Scientist: The binder covers a largely helical surface of the flagellar protein FlaF from Rhodospirillales, where aromatic side chains and methionines lie among charged residues. It is a minibinder of 81 residues.

The target sequence is: MTDTNTALSAREEAAYPFLECAVLLDNARKGEPIVQLADALDVNAARWQTVANRALVRSRQLPPTTSEFFSRASRFMVEAARTLRQQPDDKVIEMMIHMNLNMSETILTAR

The starting binder is: MTLEEIAKLPEEEALKEIEKIIKKNKDAPGVIFIEPFIKYEARKKGRRFSRSFYRKLEKIYRKYGIPFSKEDIAEFAEEYS

Computed backbone of the complex, before any changes:
């Protein structure tokens, strides 16, 4: 057991929160009371909002499409969180899981 | 037509249906996630769309002003941490 001796790359550190959100959402839909799903939805939305706020603060130093991408992504996640706690829809939750997995993959493999 | 149904179509037909969705919904936040979701739906059916399909989809995104650049997104995300 040597995880304290292993440094994560910058890409791995950037990717892991999205993977964690995917796992959290998947766990919540599998064994949930609605309250538990609502918590997973809020954590996921907060993550996307944090990244979007960071992109907004840095927007003059970024390609314009990057800021807009995260703005749209965070709006989607916030709107879905509001909708899904009232009317859970497994298909939309699956979509959100795979958006997080795709973000992680994109970060780790982009070049 | 749903993204599940689109994932079963021949590539040219799938692109036409996706373009209709994008054109109608270009200002909706979720439009940026069509690609990851169609990729996921295809994988569930054992299917992989070609690189040509994804290049054409990227051109459609540009045509309608949809923000999409994996390299720029990854670069920003790396700096976030």
């Amino acid at each position: 057991m040597t995880d304290t001796n292993t440094a994560l790359s910058a890409r791995e550190e950037a990717a892991y929160p999205f993977l964690e959100c995917a796992v959290l959402l998947d766990n919540a839909r599998k064994g949930e009371p609605i309250v538990q799903l609502a918590d997973a939805l809020d954590v996921n939305a907060a993550r996307w909002q944090t990244v979007a706020n960071r992109a907004l603060v840095r927007s003059r130093q970024l390609p314009p499409t990057t800021s807009e991408f995260f703005s749209r992504a965070s709006r989607f996640m916030v709107e879905a969180a509001r909708t899904l706690r009232q009317q859970p829809d497994d298909k939309v939750i699956e979509m959100m899981i795979h958006m997080n997995l795709n973000m992680s993959e994109t970060i780790l493999t982009a070049r | 037509m749903t993204l599940e149904e689109i994932a079963k179509l021949p590539e040219e037909e799938a692109l036409k249906e996706i373009e209709k969705i994008i054109k109608k919904n270009k200002d909706a936040p979720g439009v940026i996630f069509i690609e990851p979701f169609i990729k996921y739906e295809a994988r569930k059916k054992g299917r992989r769309f070609s690189r040509s399909f994804y290049r054409k989809l990227e051109k459609i995104y540009r045509k309608y002003g949809i923000p999409f650049s994996k390299e720029d997104i990854a670069e920003f995300a790396e700096e976030y941490s």

How do they meet?

Colleague: Mainly through two binder helices. On helix 3, Ile32 and Phe33 cover target Phe69, Ala73, Phe76 and Met99. On helix 5, Ile73 and the binder's own Phe76 meet at target Phe70, while Glu78 and Glu79 pair with target Arg11 and Arg58. All structures and binding changes here are computed, with no measurement to confirm them.

Scientist: Would a candidate with V31F, F37L, K39F and F76V bind less well than the start?

Colleague: Yes, it is predicted to bind less well, so the start remains our working design. Binder Phe76 lies against target Val51, Ala55, Leu62 and Phe70, a space valine probably underfills. But three helix 3 residues change too, and the candidate has no reliable placement, so the cause stays open.

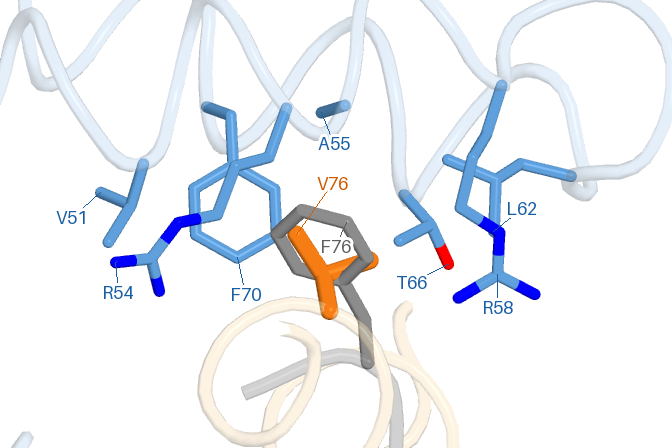
The F76V edit is shown near target Val51, Ala55, Leu62 and Phe70, with the old side chain gray, the new one orange and target residues blue. Only one of the repeated predictions is pictured each time, with dashes for its possible hydrogen bonds; the text counts only contacts that most of the models share.

Scientist: Do E4K, A28P, P29R and P67R make it a weaker binder?

Colleague: Yes, weaker in the prediction, and they are dropped. Binder Glu4 originally forms a salt bridge with target Lys91, and binder Pro29 and Pro67 rest against target Arg72. The new contacts are uncertain, but positive charges beside those basic residues could be repelled.

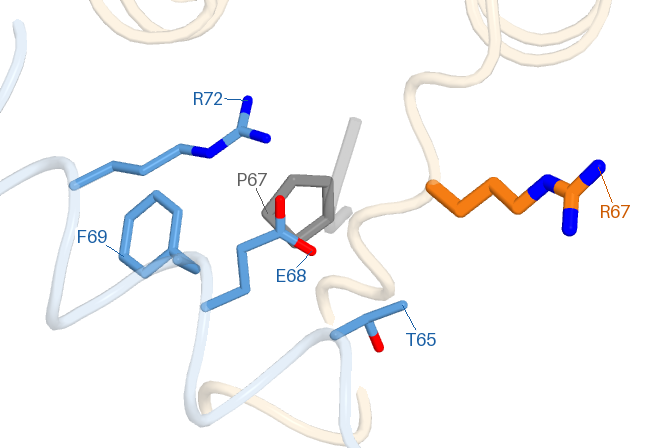
The P67R edit is shown with target Thr65, Glu68, Phe69 and Arg72.

Scientist: Does A74R enhance affinity over the working design?

Colleague: No, predicted affinity is comparable, so alanine stays. On helix 5, binder Ala74 sits against target Thr106, whereas arginine only grazes Thr106, Ala110 and Arg111. Nearby contacts shift with no apparent net benefit.

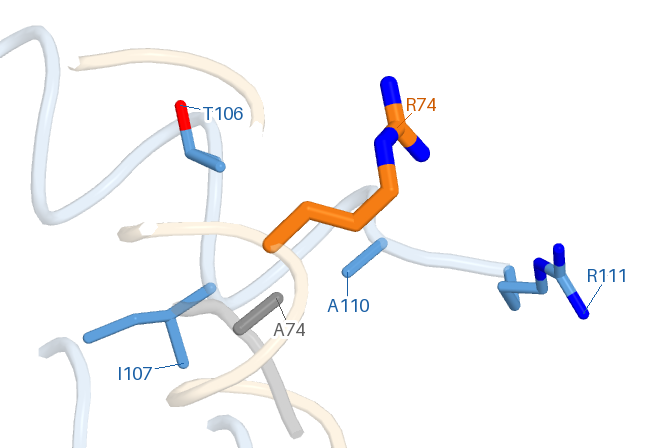
The A74R edit is shown with target Thr106, Ala110 and Arg111.

Scientist: Would F37Y with E79K bind less well?

Colleague: No, about as well by prediction, and neither is kept. Tyrosine at binder position 37 touches target Met95 just as phenylalanine does. Binder Lys79 gives up the salt bridge to target Arg58, which suggests that pair is dispensable, although a new contact between binder Phe68 and target Phe69 may compensate.

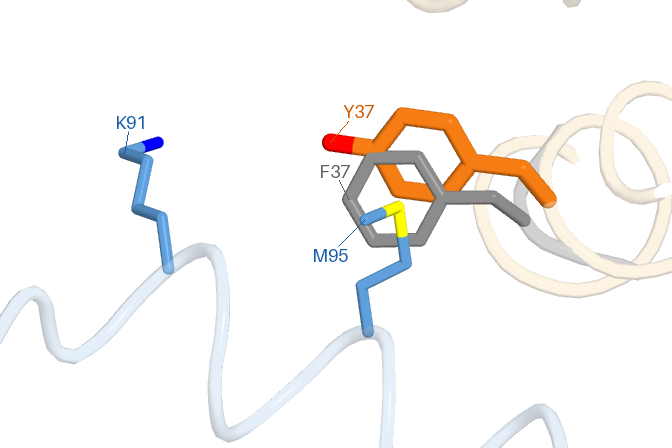
The F37Y edit is shown with target Lys91 and Met95.

Scientist: I wonder whether D27P and F68Y weaken binding.

Colleague: It is predicted to be stronger, in fact, and both enter the working design. Both lie in binder loops, and position 27 has no lasting target contact either way. Binder Phe68 only brushes target Thr65, while tyrosine lies against target Phe69 and hydrogen bonds to Asn102, as its added hydroxyl would allow. That is a plausible contribution, but helix 3 contacts also shift and the edits are not separated.

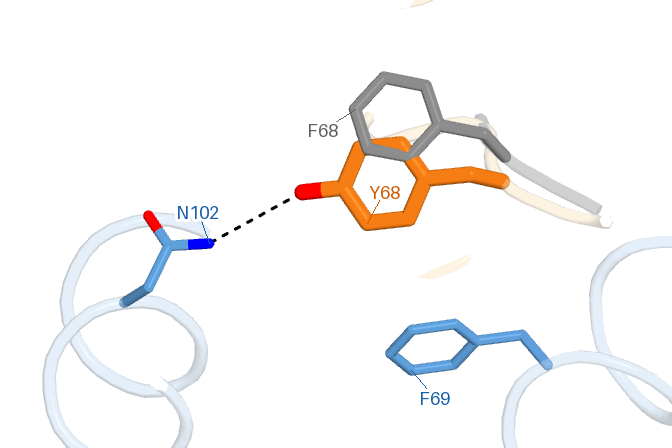
The F68Y edit is shown with target Phe69 and Asn102.

Scientist: Does E78R show enhanced affinity?

Colleague: No, predicted affinity is greatly diminished, and the candidate is set aside. Binder Glu78 forms a salt bridge with target Arg11. Arginine would replace that attraction with like charges, though there is no trustworthy structure to show where it goes.

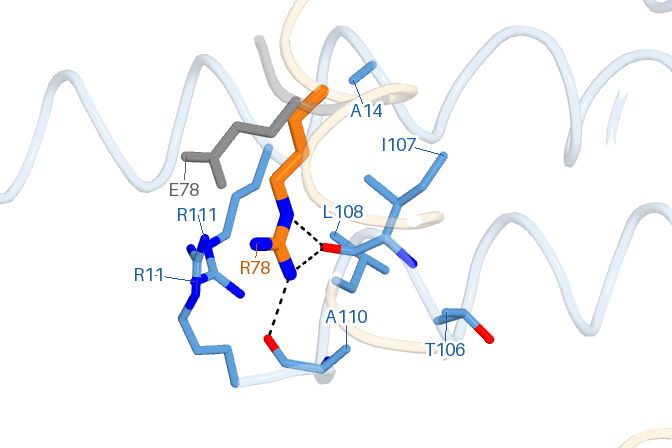
The E78R edit is shown with target Arg11, Ala14, Ile107 and Ala110.

Scientist: Would F37L alone bind less well than the working design?

Colleague: Yes, far less well in the prediction, so we keep the design we have. Binder Phe37 contacts target Met95 and His98. Leucine is smaller and may not cover the same surface, but its contacts cannot be established.

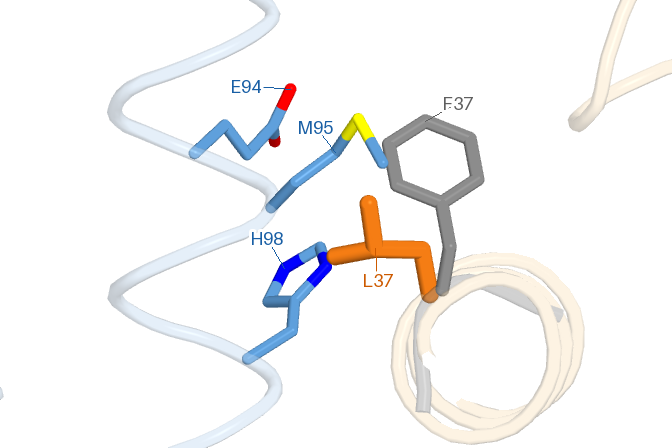
The F37L variant is laid onto the earlier design's pose beside target Glu94, Met95 and His98.

Scientist: Does combining F37L, I66L, P67G and E78R make a weaker binder?

Colleague: Not weaker; the computed binding is stronger, and all four carry forward. Binder Leu37 keeps target Met95 and exchanges His98 for Met99. In the binder loop, Leu66 settles against target Arg72, which isoleucine hardly reaches, and Gly67 trades proline's packing for a backbone hydrogen bond to target Thr65. Binder Arg78 sits near the like charge of target Arg11, but lies along Ile107 and hydrogen bonds to the backbone of Ile107 and Ala110.

So two edits that are predicted to be very costly alone belong to a favorable combination. Perhaps the more flexible loop lets both helices settle differently, but neither loop edit is examined alone.

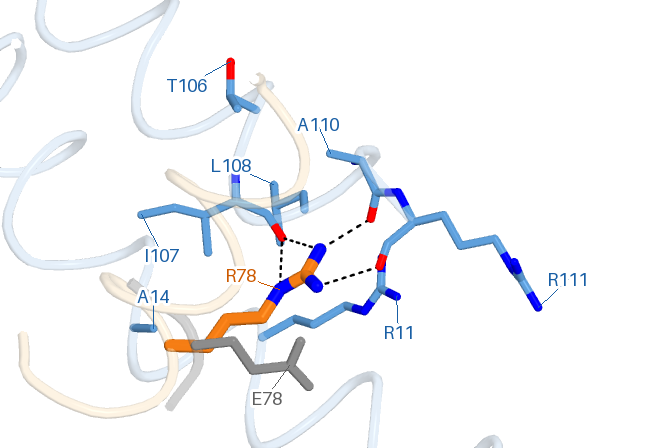
The E78R edit in this combination is shown with target Arg11, Ala14, Ile107 and Ala110.

Scientist: Do G30E, I32E, L66Q and I73F enhance affinity?

Colleague: No, the modelled affinity falls sharply, and none is kept. Binder Ile32 and Ile73 both contact target Phe69, with Ile73 also reaching Phe70 and Met103. Glutamate at 32 could bury a charge, and phenylalanine at 73 could crowd the site. With two further polar edits and no dependable structure, these remain inferences.

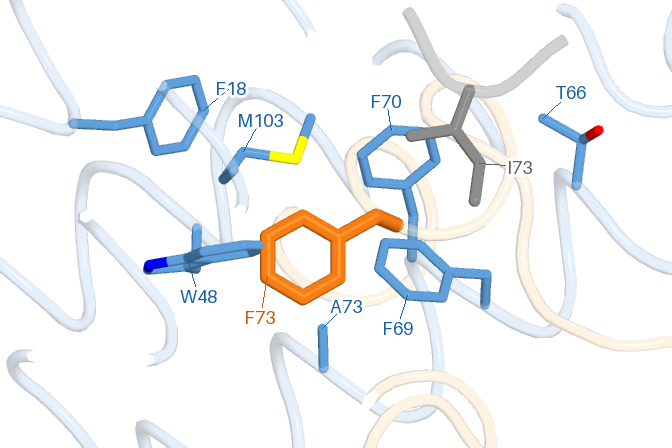
The I73F edit is laid onto the earlier design's pose among target Trp48, Phe69, Phe70 and Met103.

Scientist: Would K26V with A74D bind less well?

Colleague: Yes, it is expected to bind far less well, so both are dropped. Binder Lys26 makes a backbone hydrogen bond to target Arg72, and binder Ala74 touches target Thr106. Valine might reshape the loop, and aspartate might shed water without finding a partner, but the candidate's placement is unresolved.

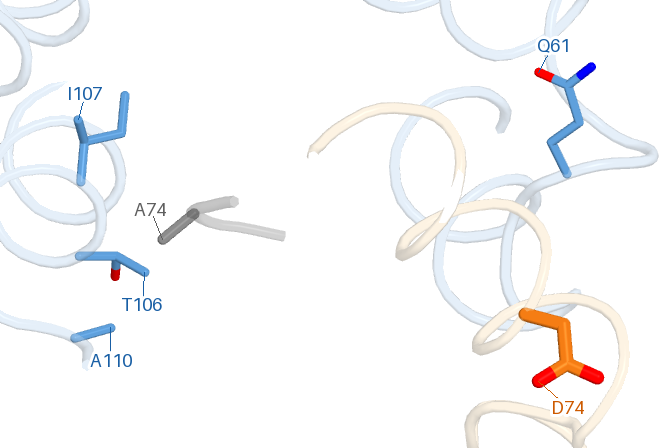
The A74D edit is laid onto the earlier design's pose near target Thr106, Ile107 and Ala110.

Scientist: Can you tell me whether P27D weakens binding?

Colleague: It strengthens predicted binding, so the original aspartate returns to the working design. Either residue only skims target Arg72. Elsewhere, binder Phe33 gains target Trp48 and Met77, while helix 5 loses a little packing. Freeing the loop may help helix 3 seat, and a negative charge may suit the nearby target arginines.

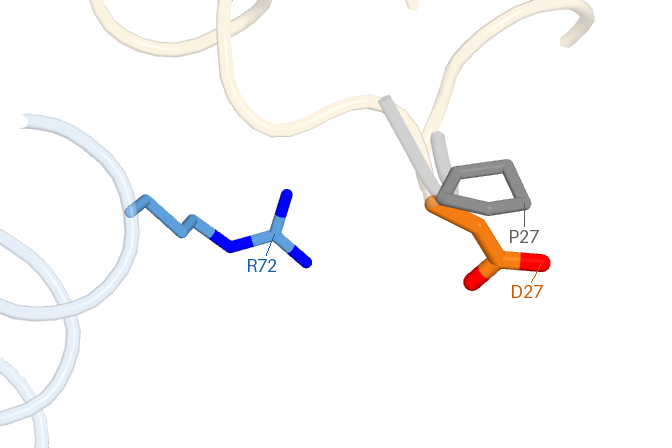
The P27D edit is shown with target Arg72.

Scientist: Does Y61F improve affinity?

Colleague: No, the computed affinity is comparable, and tyrosine stays. Binder position 61, on helix 4, makes no persistent target contact with or without the hydroxyl.

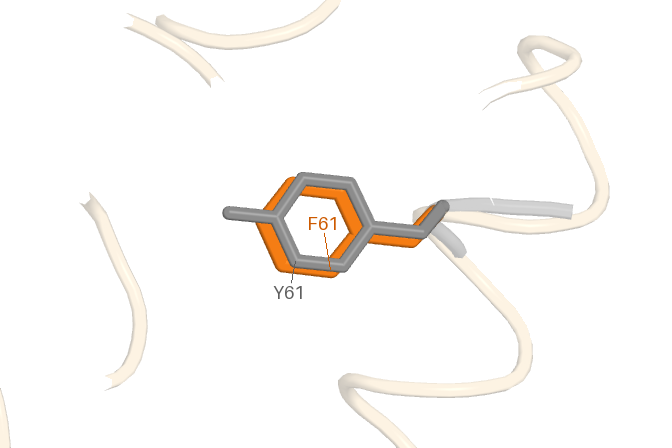
The Y61F edit is shown with no target residue close enough to draw.

Scientist: Would I32R with R78E bind less well?

Colleague: Yes, far less well by prediction, and neither is retained. Binder Arg32 loses isoleucine's contacts with target Phe69, Arg72 and Ala73, and its neighbor Phe33 leaves target Trp48, Phe76 and Met77. Binder Glu78 regains the salt bridge to target Arg11 but forfeits the backbone hydrogen bonds, while binder Glu79 pairs with target Arg58 again. The restored salt bridges apparently cannot make up for those losses.

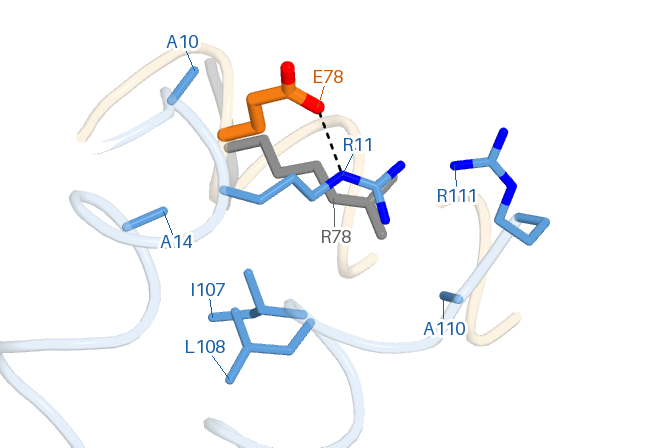
The R78E edit is shown with target Ala10, Arg11, Ile107 and Ala110.

Scientist: Does N25E make this a weaker binder?

Colleague: Not weaker, just equivalent in the prediction, so asparagine stays. Neither residue at this helix 2 position holds a target contact. Binder Phe33 loses touch with target Trp48, suggesting that contact alone is not decisive.

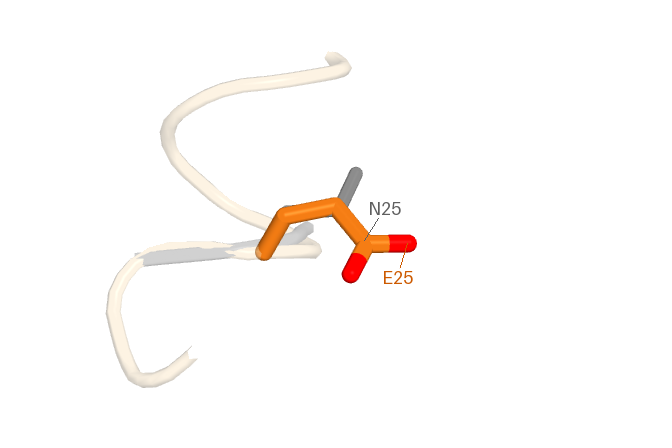
The N25E edit is shown with no target residue near enough to draw.

Scientist: Do Y68I and R78H enhance affinity?

Colleague: No, predicted affinity is much diminished, and both are dropped. Binder Ile68 keeps target Phe69 but loses tyrosine's contact with Thr65. Binder His78 touches target Ala10 and Arg11 but lacks arginine's hydrogen bonds to the backbone of Ile107 and Ala110. Histidine may be too short to reach, though either edit could account for the loss.

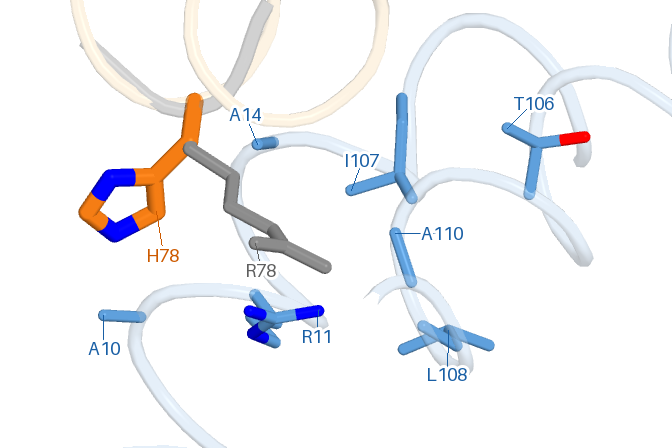
The R78H edit is shown with target Ala10, Arg11, Ile107 and Ala110.

Scientist: Would F33H, L37F, A74V and F76M bind less well?

Colleague: Yes, far less well in the model, so the working design stands. Binder Phe33 and Leu37 share target Met99 within a nonpolar patch that probably suits histidine poorly. On helix 5, valine adds bulk beside target Thr106, and methionine removes the ring lying against target Leu62 and Phe70. No credible arrangement emerges to distinguish these effects.

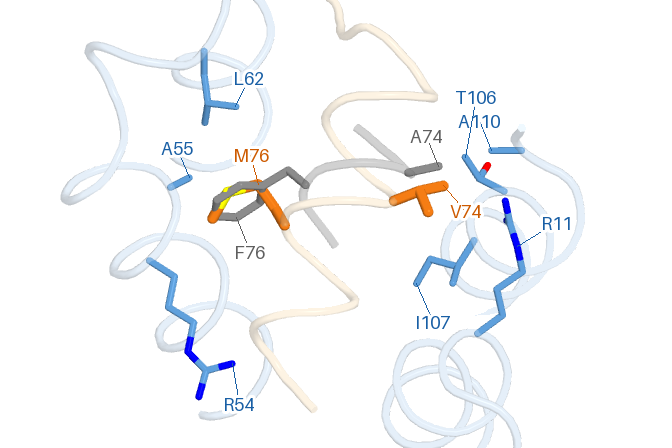
The F76M and A74V edits are shown with target Arg54, Ala55, Leu62 and Thr106.

Scientist: Which design is best overall?

Colleague: The one carrying F37L, I66L, P67G, F68Y and E78R. It is predicted to bind far better than the start, with a confidently modelled interface.

Its sequence is: MTLEEIAKLPEEEALKEIEKIIKKNKDAPGVIFIEPLIKYEARKKGRRFSRSFYRKLEKIYRKYGLGYSKEDIAEFAREYS

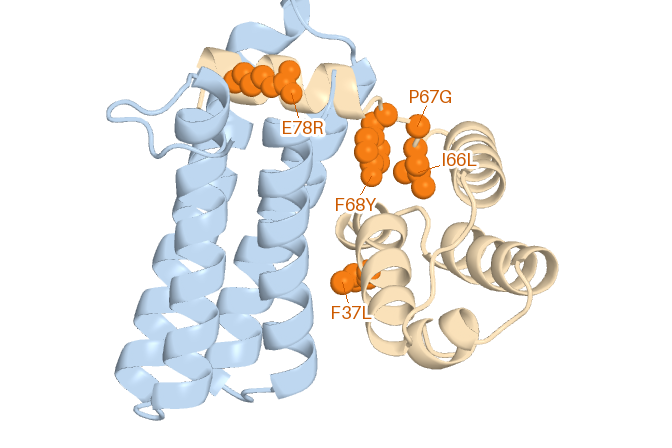
The whole final complex is shown with the target pale blue, the binder pale orange and side chains that differ from the start as orange spheres.

Scientist: What does this target want from a binder?

Colleague: The predictions favor nonpolar side chains on both contacting helices. On binder helix 3, that means Ile32 against target Phe69 and Ala73, aromatic Phe33 against target Phe76, Met77 and Met99, and Leu37 against target Met95 and Met99. On helix 5, it means Ile73 and aromatic Phe76 around target Phe70, with a small Ala74 sufficient beside target Thr106.

They also favor binder Tyr68 against target Phe69, and binder Arg78 reaching the target backbone at Ile107 and Ala110. The binder's Leu37 and Arg78 are favored only together with Leu66 and Gly67, so those four are best treated as a set. In that setting, aspartate is preferred to proline at binder position 27.

The predictions discourage charged or polar residues at binder positions 32 and 33, smaller replacements at 76, and added positive charge near target Arg72, although that evidence comes from combined edits. Extra salt bridges appear to be a poor exchange for nonpolar packing and backbone hydrogen bonds.